User: What is the target, and where does the binder sit?
Target sequence: MKKSYYLVQDFIGWSKTEAYVQELILKYRIKSILEIGAGANPTINPDFIRKNSLDYTISDVDDLELSKADGIYAKLVIDLSKKNIISTKKFDLIFSRMVGEHISDAKTLHQNIYNHLTGGGISFHCFSTLYALPFLFNKLLPENLSEFILNIVAPRDDHKHGKFKAHYDWSRGPSKKMIRNFETIGYDVVEYIGYYGHGYYFKIPVLNRLEMFKAKLLQKLKIPQLTAYAHIILRKPKS
Starting minibinder: MSLLDLMFKVLDILEAEDGSDETEVELDDDDDEDEDEYLDKQVEKVEKRLSPKLSPDDAEMLKEFFDAFKRYVKKHYLR

A model of the two together, with the target as the first chain:
Amino acid sequence: MKKSYYLVQDFIGWSKTEAYVQELILKYRIKSILEIGAGANPTINPDFIRKNSLDYTISDVDDLELSKADGIYAKLVIDLSKKNIISTKKFDLIFSRMVGEHISDAKTLHQNIYNHLTGGGISFHCFSTLYALPFLFNKLLPENLSEFILNIVAPRDDHKHGKFKAHYDWSRGPSKKMIRNFETIGYDVVEYIGYYGHGYYFKIPVLNRLEMFKAKLLQKLKIPQLTAYAHIILRKPKS
Amino acid sequence: MSLLDLMFKVLDILEAEDGSDETEVELDDDDDEDEDEYLDKQVEKVEKRLSPKLSPDDAEMLKEFFDAFKRYVKKHYLR
Repeated sequence: MKKSYYLVQDFIGWSKTEAYVQELILKYRIKSILEIGAGANPTINPDFIRKNSLDYTISDVDDLELSKADGIYAKLVIDLSKKNIISTKKFDLIFSRMVGEHISDAKTLHQNIYNHLTGGGISFHCFSTLYALPFLFNKLLPENLSEFILNIVAPRDDHKHGKFKAHYDWSRGPSKKMIRNFETIGYDVVEYIGYYGHGYYFKIPVLNRLEMFKAKLLQKLKIPQLTAYAHIILRKPKS
Repeated sequence: MSLLDLMFKVLDILEAEDGSDETEVELDDDDDEDEDEYLDKQVEKVEKRLSPKLSPDDAEMLKEFFDAFKRYVKKHYLR
């Protein structure tokens, strides 16, 4: 059985995640969904939920942000990165957006997700990787200027969130090792895509062209360790 | 030519050669190849494709860039 992953020059952007998840829901005939870490900002809009009669649950580690979301969303206060989770409800789809890079124990998280999937259920995650920062700028520009620009254009996640460390435990680009990690949990890896570039610097012409150079060069070199963003689709076997 | 100008010239060459934004990588032939050797091999392939399209001075600068690039990646990302 041949397995593969994909390396893509440009990241499609976080704003297109809703459409992508809607396509997954229709393709796999999903009825029950858990979105991890949604807080007040669920990815799928209420009209789509009503139209498709979805059982849509959002979760967070506390109820403050959850209480702000529309009443159509079921709400669950849970931290799936913890051990000894007791839950009887299962979901056809469990997904996350920009959560994985903040998890220190990714194995426990993904094991808990697996245990909360129905047979044949789908897990989808999109995240930044350890290598999201533009490493070439640190070598090509004066060090003071490089750090100043990076702090303005692409702040580090731990600065943004204050009390959460960025860990990147399993928030990695595709590789044989990462695929084996998910297979050891019990998943079939349906799709694993790494992305090299983005449009952060579009208002700064020199930096934009440098990012384009980095992304195009890395794509031609086929170095999956240096992807900046990734997504993964995992399937729990039916039996 | 500055390193920056070289990078932009290389970008233009690479975009003119192939517009494909996606590459599939098959795992069955991936026998835990040494990551340092893989990096060297991939850099060599791309450099050989680019060098004939550059002046001798630009090709030498590209070689120096790739040598520094490989050292940086091996030190920080492929341990």

Model: It is a class I SAM-dependent methyltransferase from Ignavibacteriota, possibly just one domain. The site combines the target's strand from Ser4 to Val8, which pairs with a binder strand, and a hydrophobic, lysine-rich helical stretch from Arg209 to Leu221. All structures and binding effects here are computed, not measured.

User: What happens with binder Asp21 to Gly and Glu24 to Lys?

Model: Predicted affinity rises, making this mutant the incumbent. Gly21 keeps the backbone hydrogen bond to target Gln9, while Lys24 still lies against target Ser4 and Tyr6 but no longer hydrogen-bonds to Ser4. Binder Glu15 and Ser20 gain contacts with target Lys216, which may help, though neither mutation can be credited alone.

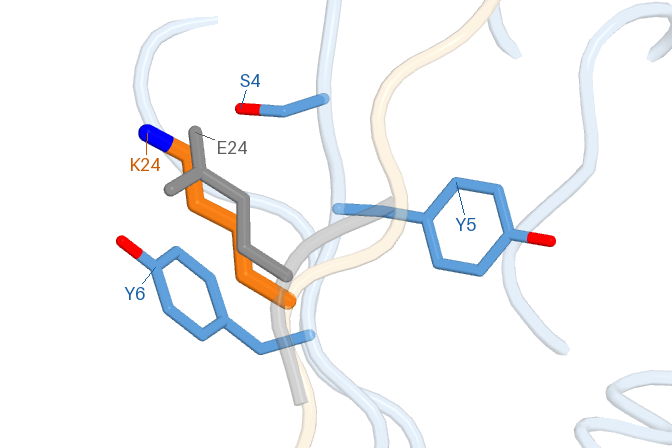
Glu24 to Lys beside target Ser4 and Tyr6, with the old side chain gray, the new orange and the target blue. Each close-up shows one of several predicted models, with close polar atoms joined by dashes; the text goes by what most predictions agree on, which may be fewer bonds.

User: What about Asp18 to Tyr and Glu35 to Tyr?

Model: Computed binding holds steady, so the incumbent stays. The rings rest against target Lys220 and Gln225, replacing a salt bridge and a hydrogen bond respectively. Packing may offset the lost polar contacts.

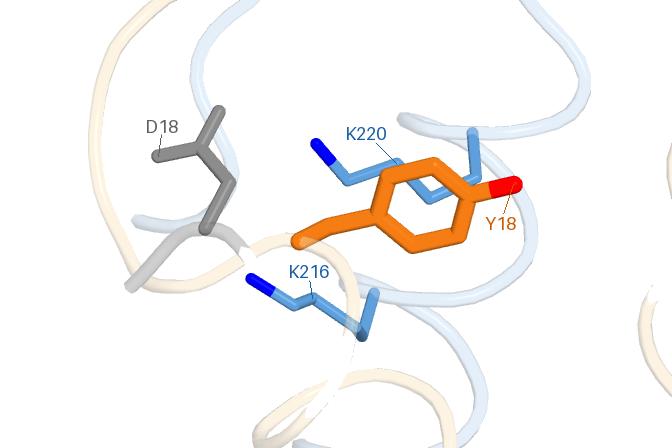
Asp18 to Tyr near target Lys216 and Lys220.

User: And Phe69 to Asn with Tyr72 to His?

Model: The pair is predicted to be tolerated but is not kept. Position 69 gives up target Leu136, Leu218, Leu221 and Ile223, and both new residues touch target Phe135. The contacts don't explain why losing so much hydrophobic packing costs nothing evident.

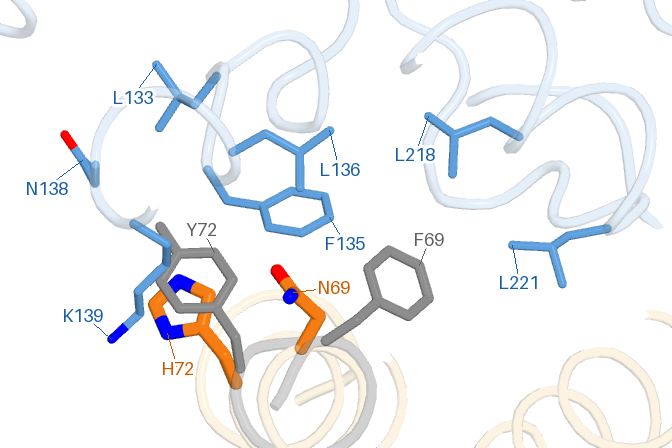
Phe69 to Asn and Tyr72 to His near target Phe135, Leu218 and Leu221.

User: How about Leu4 to Thr, Leu11 to Tyr, Glu22 to Val and Leu78 to Phe?

Model: Computed binding goes up, and all four join the incumbent. Tyr11 meets target Met212, Phe213 and Lys216 as leucine did, perhaps covering them better with its ring. Thr4 only grazes target Leu210, Val22 keeps target Val8 but not Tyr6, and Phe78 stays against target Gln225. Binder Glu15 gains a salt bridge to target Lys216, while binder Asp12 loses one to target Arg209. No single cause is isolated.

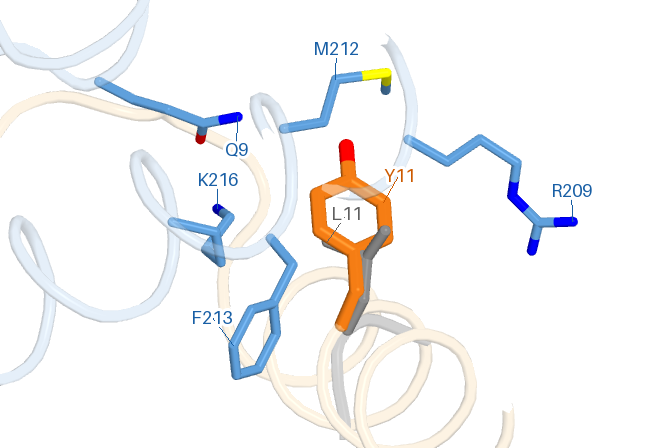
Leu11 to Tyr beside target Met212, Phe213 and Lys216.

User: What do Glu15 to Ile and Asp32 to Leu do?

Model: Predicted affinity hardly moves, and the incumbent stands. Salt bridges to target Lys216, Lys176 and Arg180 vanish, while Ile15 still touches Lys216 and Leu32 meets target Ser175. Those bridges seem dispensable, perhaps because water competes for such charges.

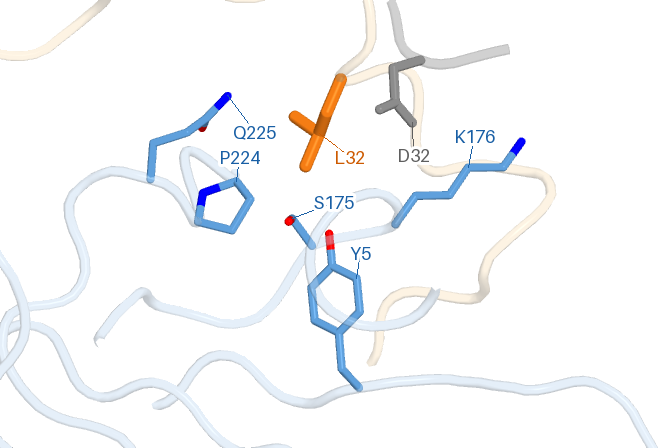
Asp32 to Leu near target Ser175 and Lys176, with the old binder laid onto the new pose.

User: And Val25 to Asn, Leu27 to Met, Glu35 to Asn and Val73 to Met?

Model: Predicted affinity falls, so these are dropped. The backbone pairing survives, but Asn25 loses target Leu7, Met27 trades target Tyr5 for Ile179, and Asn35 lets go of target Gln225. Met73 still touches target Leu226. Weaker hydrophobic packing along the strand is one plausible cause.

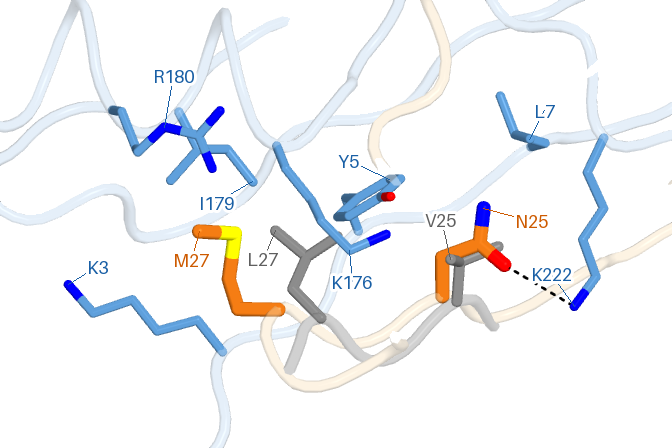
Leu27 to Met and Val25 to Asn near target Tyr5, Leu7 and Ile179.

User: What about Thr23 to Leu, Lys24 to Ser, Asp28 to Lys and Tyr38 to Gln?

Model: Computed binding goes down sharply, and the mutant is discarded. The binder shifts position. Leu23 loses threonine's hydrogen bonds to target Leu7 and Gln219, Ser24 leaves target Ser4 and Tyr6, Lys28 only brushes target Lys176, and Gln38 makes no lasting contact. Disrupted strand pairing probably matters, but the blame cannot be assigned to one mutation.

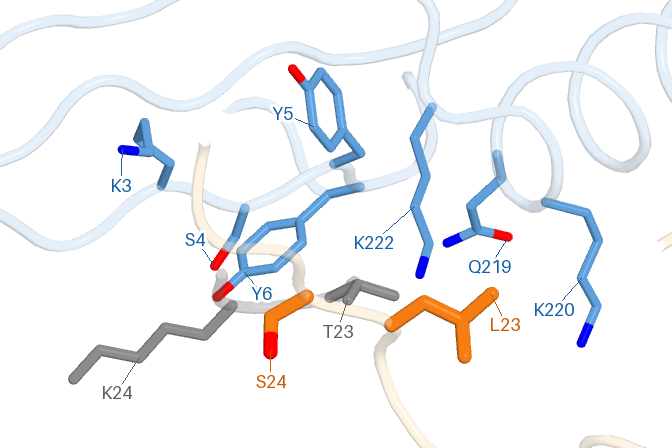
Thr23 to Leu and Lys24 to Ser near target Tyr6, Gln219 and Lys222.

User: How do Leu3 to Trp and Tyr77 to Phe fare?

Model: They are predicted to be tolerated, without displacing the incumbent. Trp3 leaves target Leu140. Phe77 lacks the hydroxyl that bonded to the backbone of target Ala132, but stays against target Tyr131 and Leu226. Neither lost contact looks essential.

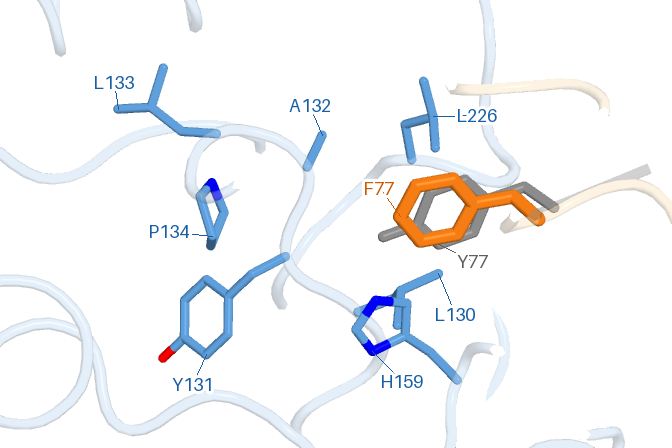
Tyr77 to Phe among target Tyr131, Ala132 and Leu226.

User: And Asp18 to Glu, Lys24 to Tyr, Tyr38 to Phe and Leu39 to Tyr?

Model: This set is predicted to be severely damaging and is dropped. Glu18 loses the hydrogen bonds to target Lys216 and Lys220 and the salt bridge to the latter. Phe38 cannot bond to the backbone of target Lys222 and also leaves target Ile223, which Tyr39 still touches. Tyr24 adds a hydrogen bond to target Ser4. Since an earlier mutant tolerated losing the salt bridge, suspicion leans toward the changes at 38 and 39.

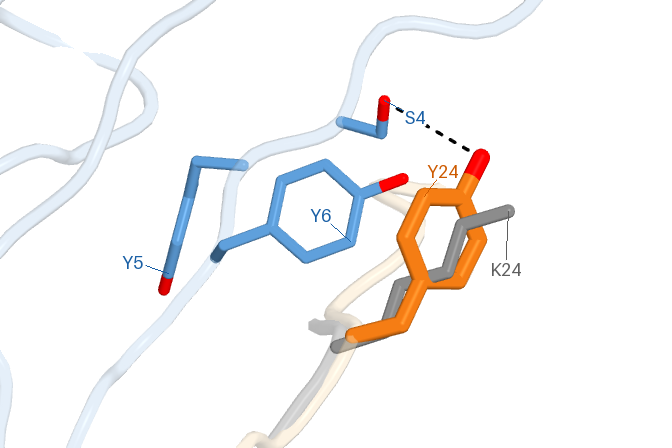
Lys24 to Tyr beside target Ser4, Tyr5 and Tyr6.

User: What about Asp28 to Gln and Phe65 to Leu?

Model: Computed binding is essentially unchanged, so neither is kept. Gln28 preserves the hydrogen bond to target Lys176, which uses the binder's backbone. The smaller Leu65 leaves target Leu140 and Leu217 and hardly reaches Phe213, suggesting that this packing has some slack.

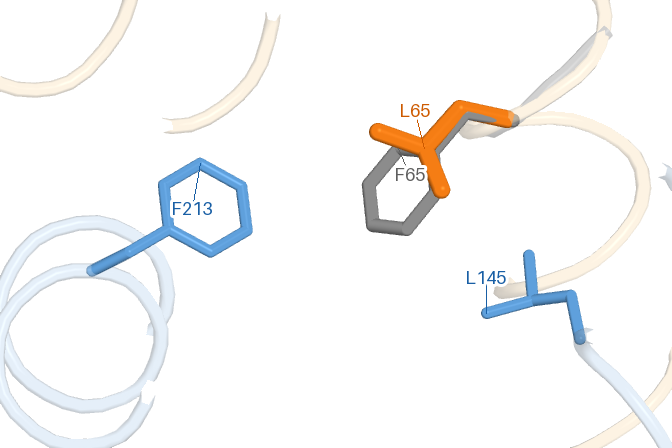
Phe65 to Leu near target Leu145 and Phe213, with the old binder laid onto the new pose.

User: And Leu3 to Phe with Tyr38 to Glu?

Model: Down goes computed binding, and the incumbent remains. Phe3 moves from target Leu140 to Pro142, Leu145 and Phe148. Glu38 abandons target Lys222 and Ile223, and binder Gln42 loses its bond to the backbone of target Leu221. With tryptophan tolerated at position 3, losing Tyr38 is the likelier cause.

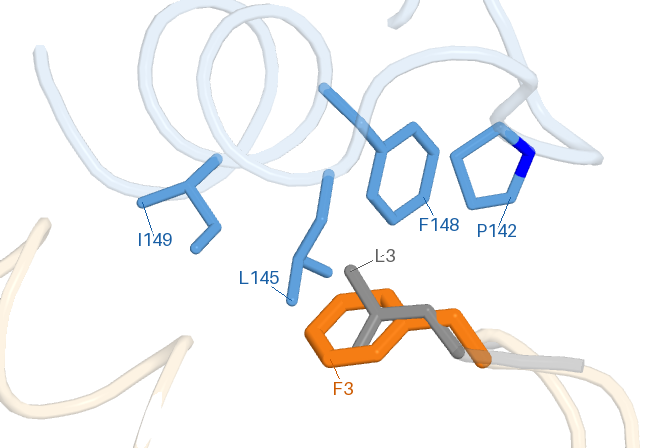
Leu3 to Phe near target Pro142, Leu145 and Phe148, with the old binder laid onto the new pose.

User: What do Tyr77 to Phe and Phe78 to Ala do?

Model: Predicted affinity stays level, as does the choice of incumbent. Phe77 holds target Tyr131 and Leu226 without the bond to Ala132, and Ala78 leaves target Gln225. The binder's last ring apparently contributes little.

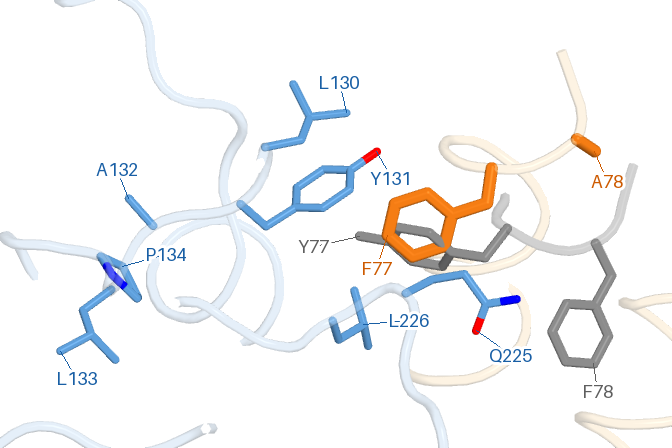
Tyr77 to Phe and Phe78 to Ala near target Tyr131, Gln225 and Leu226.

User: How about Ser2 to Ala and Thr23 to Ser?

Model: Both together are predicted to be tolerated, though not adopted. Position 2 has no regular target contact either way. Ser23 keeps the pairing with target Leu7 and the bond to target Gln219, adding another to that residue's backbone. A small hydroxyl side chain seems sufficient here.

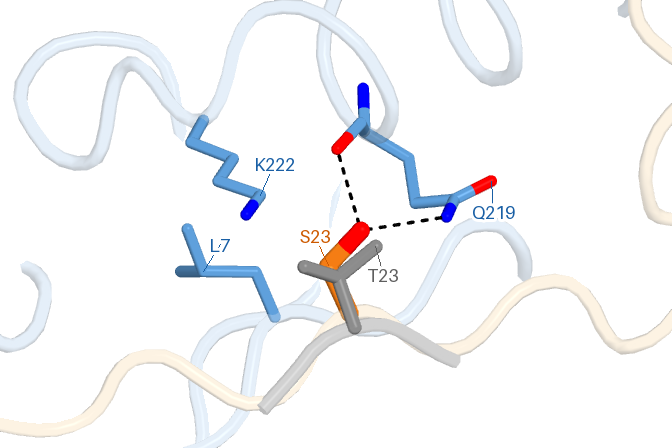
Thr23 to Ser beside target Leu7, Gln219 and Lys222.

User: And Glu15 to Met with Asp28 to Phe?

Model: The pair is predicted to be damaging and is set aside. Met15 loses the salt bridge to target Lys216, as isoleucine did without evident cost. Phe28 bonds to target Lys176 backbone to backbone, but binder Leu27 unpairs from target Lys3 and binder Lys24 leaves target Ser4. The bulky ring may be fraying the strand's end.

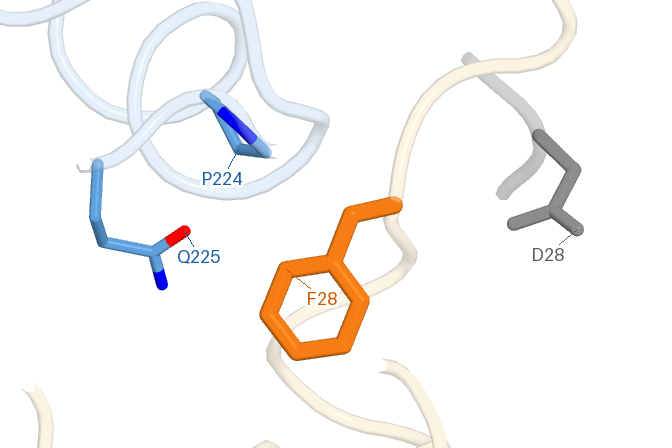
Asp28 to Phe with target Pro224 and Gln225, the old binder laid onto the new pose.

User: What about Asp30 to Gly, Glu35 to Leu, Gln42 to Asn and Phe78 to His?

Model: There is no real change in predicted affinity, so the incumbent stays. Gly30 loses the hydrogen bond to target Lys176. Leu35 leans on target Gln225 instead of bonding to it, and His78 leaves it. Asn42 sheds packing but still bonds to the backbone of target Leu221, so the shorter amide seems adequate.

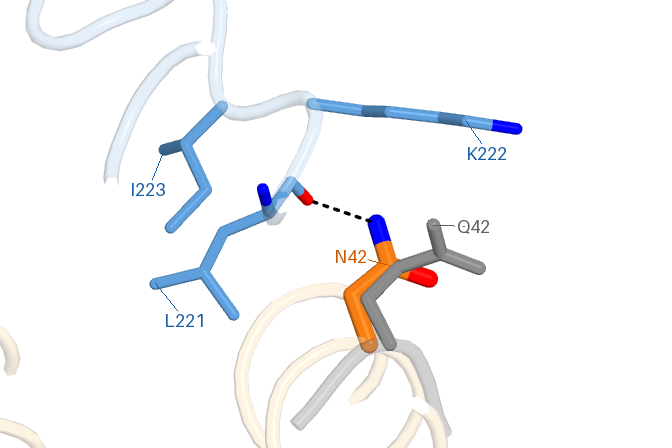
Gln42 to Asn beside target Leu221, Lys222 and Ile223.

User: And Glu15 to Gln with Tyr77 to Ala?

Model: Computed binding is about the same, and neither is carried forward. Gln15 swaps the salt bridge to target Lys216 for a hydrogen bond. Ala77 loses target Ala132 and scarcely reaches Tyr131 and Leu226, so even the ring appears optional.

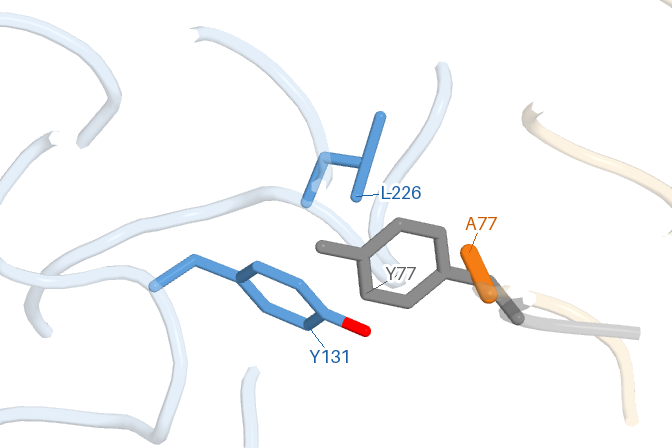
Tyr77 to Ala near target Tyr131 and Leu226, with the old binder laid onto the new pose.

User: Which design is best overall?

Model: The incumbent carrying Leu4 to Thr, Leu11 to Tyr, Asp21 to Gly, Glu22 to Val, Glu24 to Lys and Leu78 to Phe. Its predicted affinity is far above the starting design's, and its modelled interface is confident.
Final sequence: MSLTDLMFKVYDILEAEDGSGVTKVELDDDDDEDEDEYLDKQVEKVEKRLSPKLSPDDAEMLKEFFDAFKRYVKKHYFR

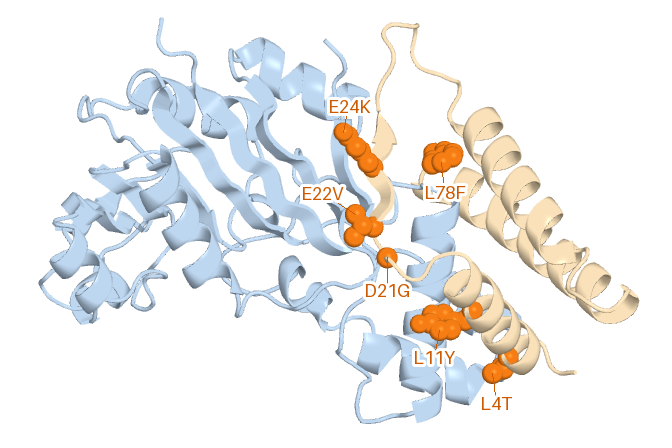
The whole final complex, with the target pale blue, the binder pale orange and side chains that differ from the start as orange spheres.

User: What does this target want from a binder?

Model: The predictions favor intact backbone pairing between binder residues 21 to 27 and target Lys3 to Gln9, with threonine or serine at binder 23 for target Gln219 and hydrophobic side chains at 25 and 27. They also favor binder Tyr38 and an amide at 42, bonding to the backbone of target Lys222 and Leu221. Binder Met7, Tyr11 and Leu14 provide hydrophobic cover around target Phe213 and Leu217, although positions 7 and 14 are never varied.

The salt bridges from binder 15 and 32 and the rings at 65, 69, 77 and 78 look negotiable. The predictions argue against replacing Tyr38, or putting leucine at 23, asparagine at 25, or lysine or phenylalanine at 28, though each warning comes from mutants with more than one mutation.